Q: The target is the bacterial large ribosomal subunit protein uL29, or one domain of it, and the binder is an antibody Fv.

Target sequence: MSKIADFKELTIKELEARKSELRHEAFNLRIQQQGGQLEKPHLLRSIRRDAARIETVLAEKRNAAKSAK

Starting antibody: VH: QVQLQQSGPDVVRPGVSVKISCKGSGYDFTDHAMHWVKQSHAKSLEWIGVILPEFDYEKYNQKFKGKAAITVDKSSSTAYLELARLTSEDSAIYYCASDDPHGPMAYWGQGTSVTVSS VL: DIVLTQSPATLSVTPGDSVSLSCRASQTINIILHWYQQKSHESPRLLIKYATRLESGIPSRFSGSGSGTDFTLSINSVETEDFGMYFCQQGRVFLSTFGAGTKLELK

Predicted complex (target, then binder):
Amino acid sequence: MSKIADFKELTIKELEARKSELRHEAFNLRIQQQGGQLEKPHLLRSIRRDAARIETVLAEKRNAAKSAK
Amino acid sequence: QVQLQQSGPDVVRPGVSVKISCKGSGYDFTDHAMHWVKQSHAKSLEWIGVILPEFDYEKYNQKFKGKAAITVDKSSSTAYLELARLTSEDSAIYYCASDDPHGPMAYWGQGTSVTVSS
Amino acid sequence: DIVLTQSPATLSVTPGDSVSLSCRASQTINIILHWYQQKSHESPRLLIKYATRLESGIPSRFSGSGSGTDFTLSINSVETEDFGMYFCQQGRVFLSTFGAGTKLELK
Repeated sequence: MSKIADFKELTIKELEARKSELRHEAFNLRIQQQGGQLEKPHLLRSIRRDAARIETVLAEKRNAAKSAK
Repeated sequence: QVQLQQSGPDVVRPGVSVKISCKGSGYDFTDHAMHWVKQSHAKSLEWIGVILPEFDYEKYNQKFKGKAAITVDKSSSTAYLELARLTSEDSAIYYCASDDPHGPMAYWGQGTSVTVSS
Repeated sequence: DIVLTQSPATLSVTPGDSVSLSCRASQTINIILHWYQQKSHESPRLLIKYATRLESGIPSRFSGSGSGTDFTLSINSVETEDFGMYFCQQGRVFLSTFGAGTKLELK
């Protein structure tokens, strides 16, 4: 899922919703991994990376909103 | 320009399998999720499942586990939906749909009609 | 599974009327709710993403509102090309569901 450039086009609310979705899926995949059922461990790593990218974009947008005050 | 081209209609007997293809073009096929959606005669839409081509990872609606198998051929930018042990309840239009970089299903194939008749 | 309940099932109107279509989720889905239009003999078409964001190329008479569990699609001054089915979707990539649809038809 290579959508990092597209994250900058999302609003703060949309990014928060996407982060929540990815966090939910990462939790589900960790359960599968603990049970030895996760056949695609690179997927879990990619989801965690995307969540971190979203956090970075959120911080940038939140800081820009503060500066505009 | 993004295009999802599906295979043509199938008329089949009960008990056989069919395999529907969906070829994507005009975008990076491996970077986007591909969804499959069933539209029955009652016009309702049912989400069958998704494949992430980069990871060859698929996830199914529980209703379709054992009925549907989603696969991908990255070299030809083509996704497949295989439906097993067909009954009259499987007669429907089947769509592939690719996600938008912003999340929703922005691109849809033209649909593939499957008719199961004796 | 998250159930989406659309109402009404059918909405009969005259061109020029303004209408609202309801979609209600069985549990909160934040703003991950998308709306699609499907005309007779066509594939579904994305209208609105993330509850309120109008897709590029969609007429401005369409709008969306809501968050959490209650969502509305509004059409200001229905045109003849607007008749057809309207579906809401909770749009998680790994598990998605659709509402049963609302048919918008000529009175």

What is the site like?

A: It is mostly helical, mixing charged residues such as E14, R18, E21 and E25 with hydrophobic L22, L29 and L43. Target residues have no prefix, while H: and L: mark the antibody's heavy and light chains, each numbered sequentially. Every structure and outcome here comes from a model's prediction of the interface, with nothing measured.

Q: L:F94 in CDR-L3 rests against E25. What does L:F94->A do?

A: It is predicted to impair binding, and the candidate has no reliable pose. Alanine probably leaves a gap where the ring covers the target.

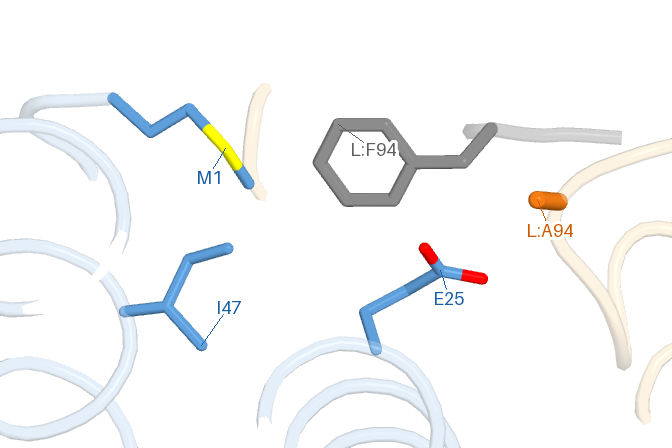
L:F94->A on the baseline pose near M1, E25 and I47, with the old side chain gray, the new one orange and target residues blue. Here and below, any dashes link polar atoms that lie close in one sampled model; the text follows the consensus of the predictions, so the two can differ.

Q: H:F55 in CDR-H2 lies against H42, L43 and S46. How about H:F55->S?

A: That is a predicted loss. The pose is uncertain, but small, polar serine presumably cannot replace the ring's broad packing.

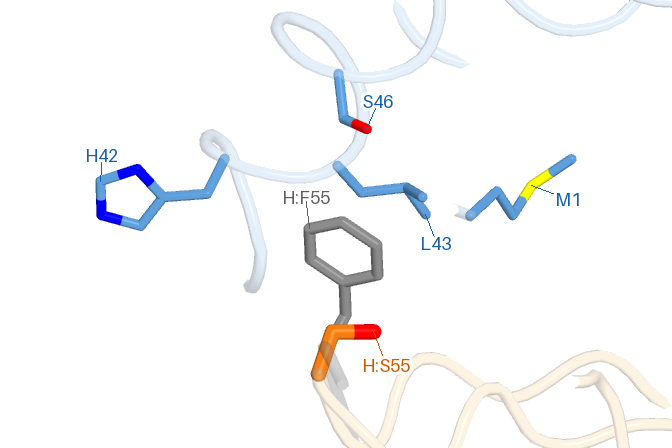
H:F55->S on the baseline pose, near H42, L43 and S46.

Q: L:R53 in CDR-L2 forms a salt bridge with E14 and a hydrogen bond to the E9 backbone. What about L:R53->N?

A: The candidate scores below the baseline and cannot be placed with confidence. Short, neutral asparagine cannot form the salt bridge and may not reach E9.

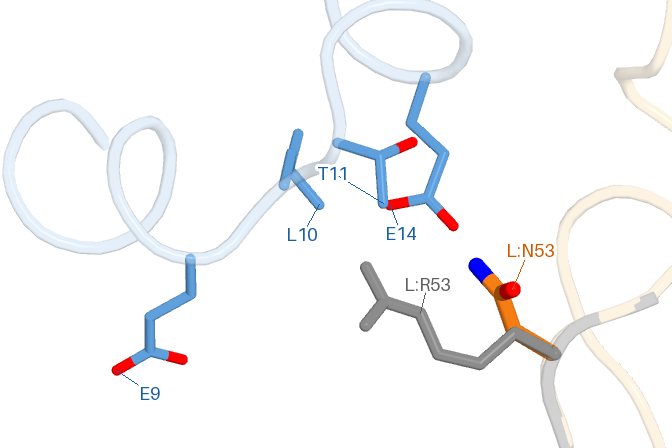
L:R53->N on the baseline pose, near E9 and E14.

Q: Back at the ring touching H42, L43 and S46, what does H:F55->V give?

A: It is expected to hurt, again with no dependable pose. Together with serine, this suggests that the patch needs a large or flat side chain, beyond simple hydrophobicity.

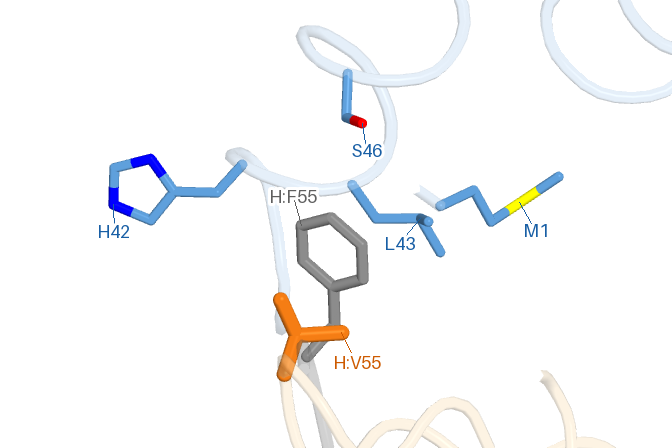
H:F55->V on the baseline pose, near H42, L43 and S46.

Q: H:D100 in CDR-H3 has no consistent target contact. What happens with H:D100->K?

A: It brings a large predicted gain and becomes the baseline. The lysine has no stable partner here either, but H:H102 gains packing on F7 and a backbone hydrogen bond to R18, and L:N30 meets A17. Reversing the charge may suit the site's acidic residues or help the loop settle.

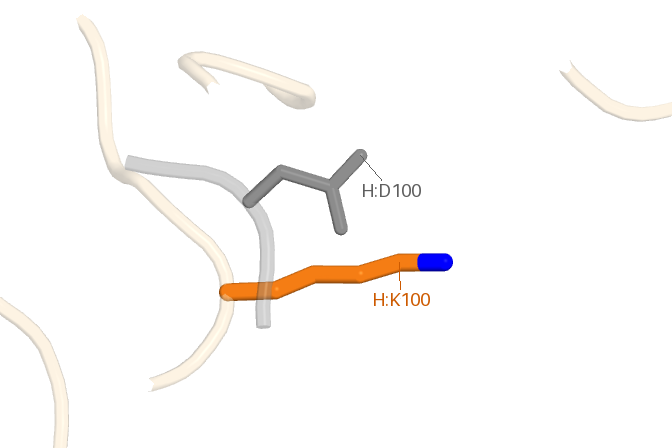
H:D100->K, with no target residue close enough to draw.

Q: In that loop, H:H102 now touches F7 and L22, hydrogen-bonds to D50, and bonds to R18 through its backbone. How does H:H102->E fare?

A: It is computed to be strongly unfavorable, and no trustworthy pose emerges. Glutamate probably sacrifices ring packing while bringing a negative charge near D50.

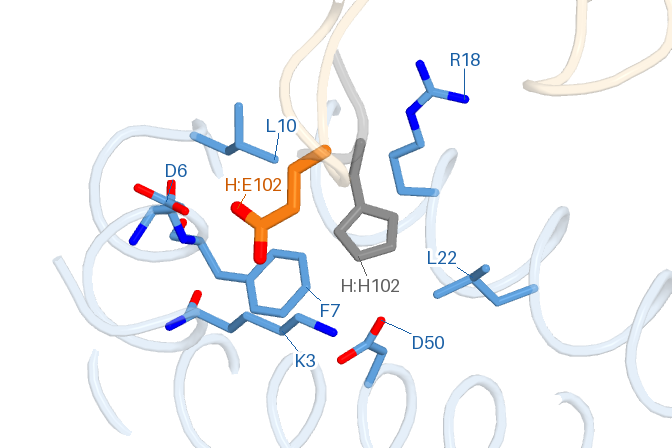
H:H102->E on the baseline pose, near F7, R18, L22 and D50.

Q: And H:H102->Y, starting from those same contacts?

A: This swap is predicted to improve binding and is carried forward. Tyrosine keeps the histidine's contacts and adds packing against R18 and D50, so the larger ring seems to fill the space better. Elsewhere, H:P101 meets K3 and H:F55 loses touch with L43.

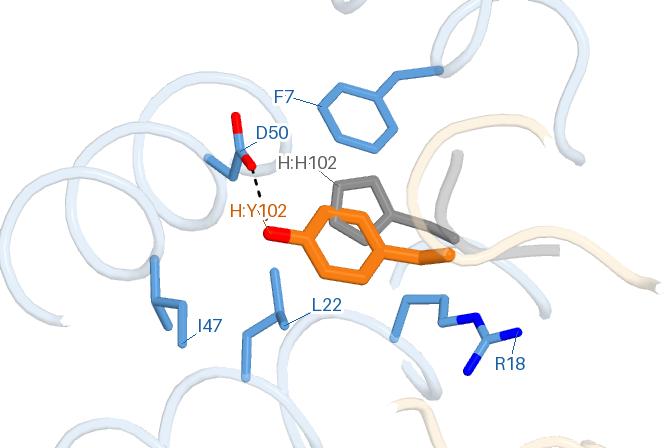
H:H102->Y among F7, R18, L22 and D50.

Q: With neighboring H:P101 resting on K3, what does H:P101->I do?

A: Predicted binding is about unchanged, so proline stays. Isoleucine makes no lasting contact, which suggests that touching K3 contributes little.

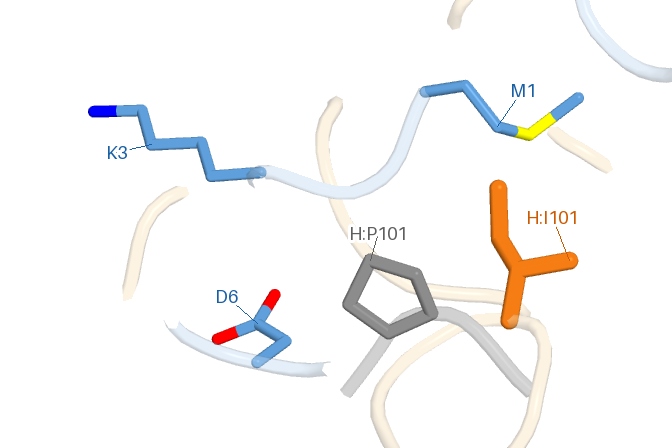
H:P101->I near M1, K3 and D6.

Q: L:V93 in CDR-L3 hydrogen-bonds to E21 through its backbone. What about L:V93->T?

A: It scores about level with the baseline and is not kept. Threonine adds a side-chain hydrogen bond to E21. Among other shifts, H:D56 gains a salt bridge with K40, while H:K100 loses one that it makes with D6 in the current baseline. These changes may cancel out.

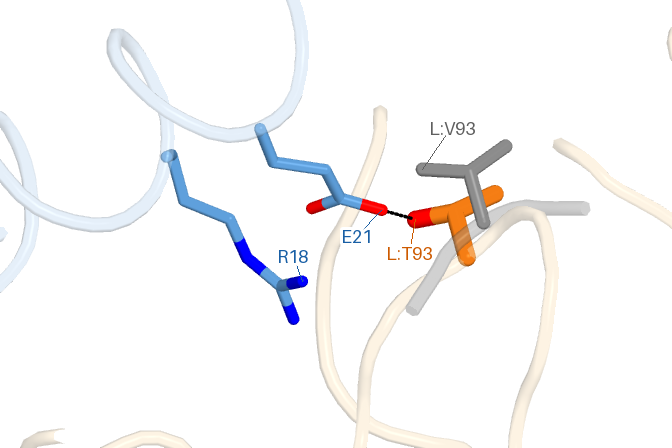
L:V93->T near R18 and E21.

Q: H:D31 in CDR-H1 has no regular partner on the target. What comes of H:D31->W?

A: The swap is computed to be roughly neutral, and the baseline stands. Tryptophan only grazes M1, so its bulk probably goes unused. H:F55 and H:P101 gain some packing, but the bridge from H:K100 to D6 is lost.

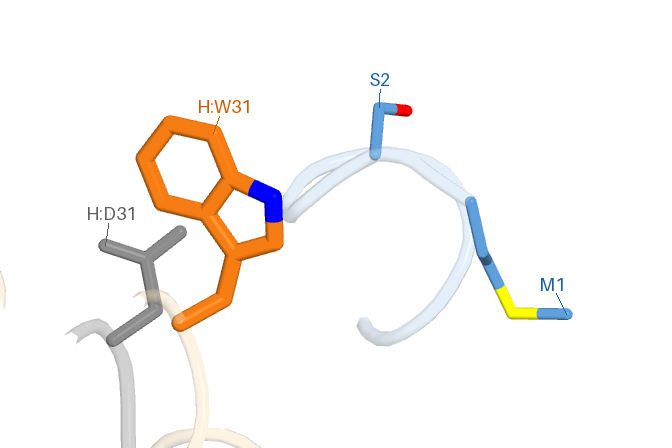
H:D31->W near M1 and S2.

Q: L:R53 still holds E14 and the E9 backbone. How does L:R53->Q compare?

A: It is a large predicted loss. Glutamine merely brushes T11 and E14, and the H:K100 bridge to D6 also disappears. As with asparagine, a neutral amide seems unable to replace arginine's charge and reach.

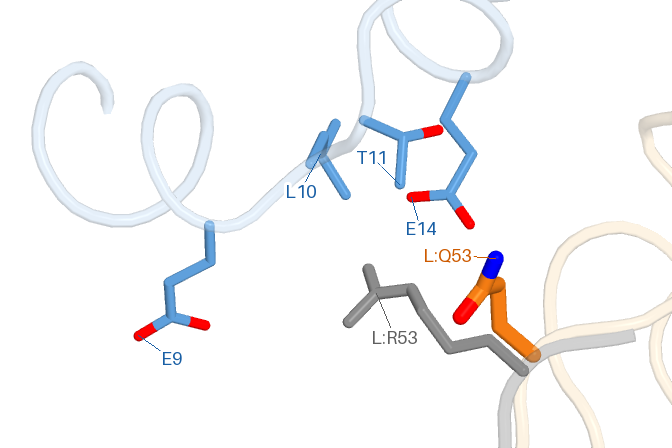
L:R53->Q near E9, T11 and E14.

Q: L:Y50 in CDR-L2 lies against L10 and E14 and hydrogen-bonds to R18. What does L:Y50->Q do?

A: It scores far below the baseline, with its placement unresolved. Glutamine can form hydrogen bonds, but probably lacks the shape to combine them with the ring's packing.

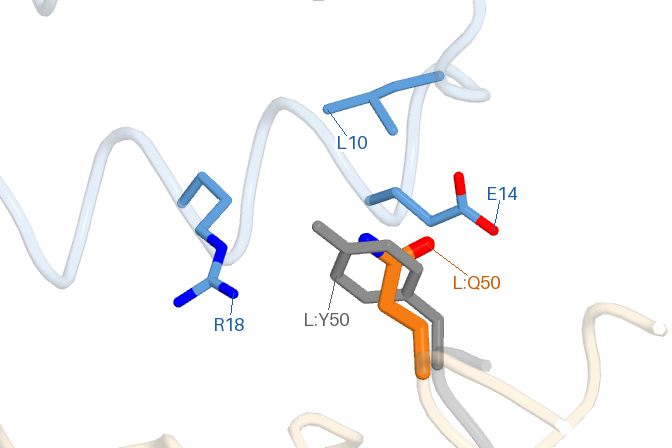
L:Y50->Q on the baseline pose, near L10, E14 and R18.

Q: What if that tyrosine, beside L10, E14 and R18, takes the swap L:Y50->R?

A: That is expected to hurt. Arginine keeps the packing on L10 and E14 and forms a salt bridge with E14, but the bond to R18 is gone and packing shifts elsewhere. A positive charge near R18 may cost more than the bridge returns.

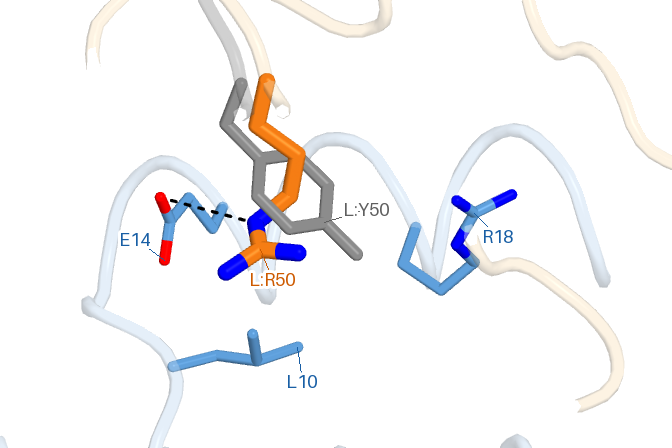
L:Y50->R near L10, E14 and R18.

Q: L:F94 now contacts both E25 and I47. How about L:F94->H?

A: There is little predicted change, so phenylalanine remains. Histidine only skims E25, L43 and I47, while L:V93 gains packing on L22 and E25 and L:Y50 loses its bond to R18. Given the alanine result on an earlier baseline, keeping a ring's bulk may be enough here.

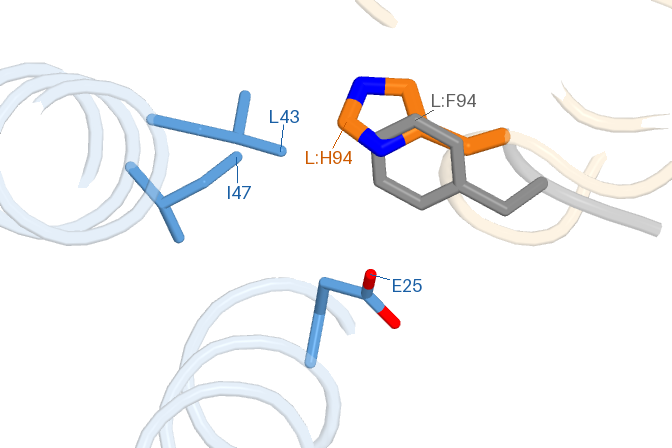
L:F94->H near E25, L43 and I47.

Q: L:V93 still meets E21 only through its backbone. What does L:V93->R give?

A: It is computed to be favorable and becomes the baseline. Arginine keeps the backbone bond, adds a salt bridge with E21, and both packs against and hydrogen-bonds to H24. Its charge and length, which threonine lacks, are the likely reason.

The pose also shifts, so the effect may not be purely local. H:E54 and H:F55 engage M1 and H:F55 regains L43, while H:P101 leaves K3 and H:Y102 loses its F7 packing and D50 bond.

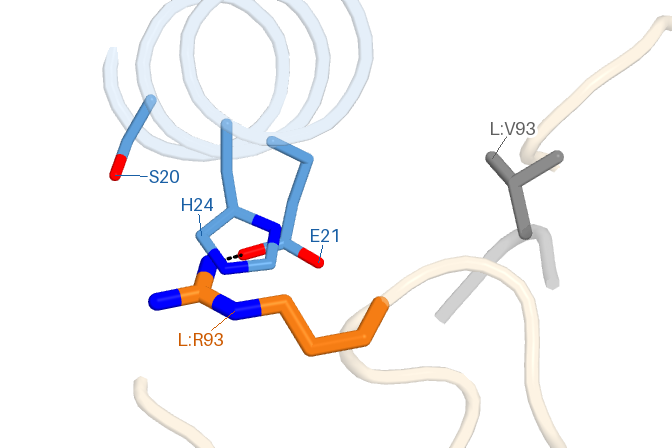
L:V93->R near S20, E21 and H24, with the old binder laid onto the new pose.

Q: Which design is the best overall?

A: The one carrying H:D100->K, H:H102->Y and L:V93->R. It scores far above the start, and its interface is predicted with confidence.

Its sequence: VH: QVQLQQSGPDVVRPGVSVKISCKGSGYDFTDHAMHWVKQSHAKSLEWIGVILPEFDYEKYNQKFKGKAAITVDKSSSTAYLELARLTSEDSAIYYCASDKPYGPMAYWGQGTSVTVSS VL: DIVLTQSPATLSVTPGDSVSLSCRASQTINIILHWYQQKSHESPRLLIKYATRLESGIPSRFSGSGSGTDFTLSINSVETEDFGMYFCQQGRRFLSTFGAGTKLELK

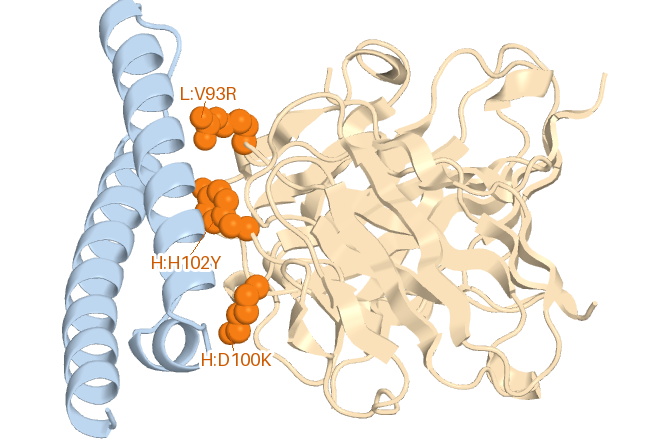
The whole final complex, with the target pale blue, the binder pale orange and the changed side chains as orange spheres.

Q: What does this target want from a binder?

A: The predictions favor long, positive side chains facing its acidic residues: L:R53 at E14, L:R93 at E21 and H:K100 near D6, although that last bridge comes and goes. H:K59 pairs with E25 in the same way, but no swap tests it.

They also favor aromatic rings for packing: H:F55 on H42, L43 and S46, H:Y102 on R18 and L22, L:Y50 between E14 and R18, and phenylalanine or histidine at L:94.

They argue against small replacements for H:F55 or L:F94, neutral amides at L:R53 or L:Y50, and glutamate at H:102. Positive charge needs the right location too, since arginine in place of L:Y50 is a predicted loss despite its new salt bridge.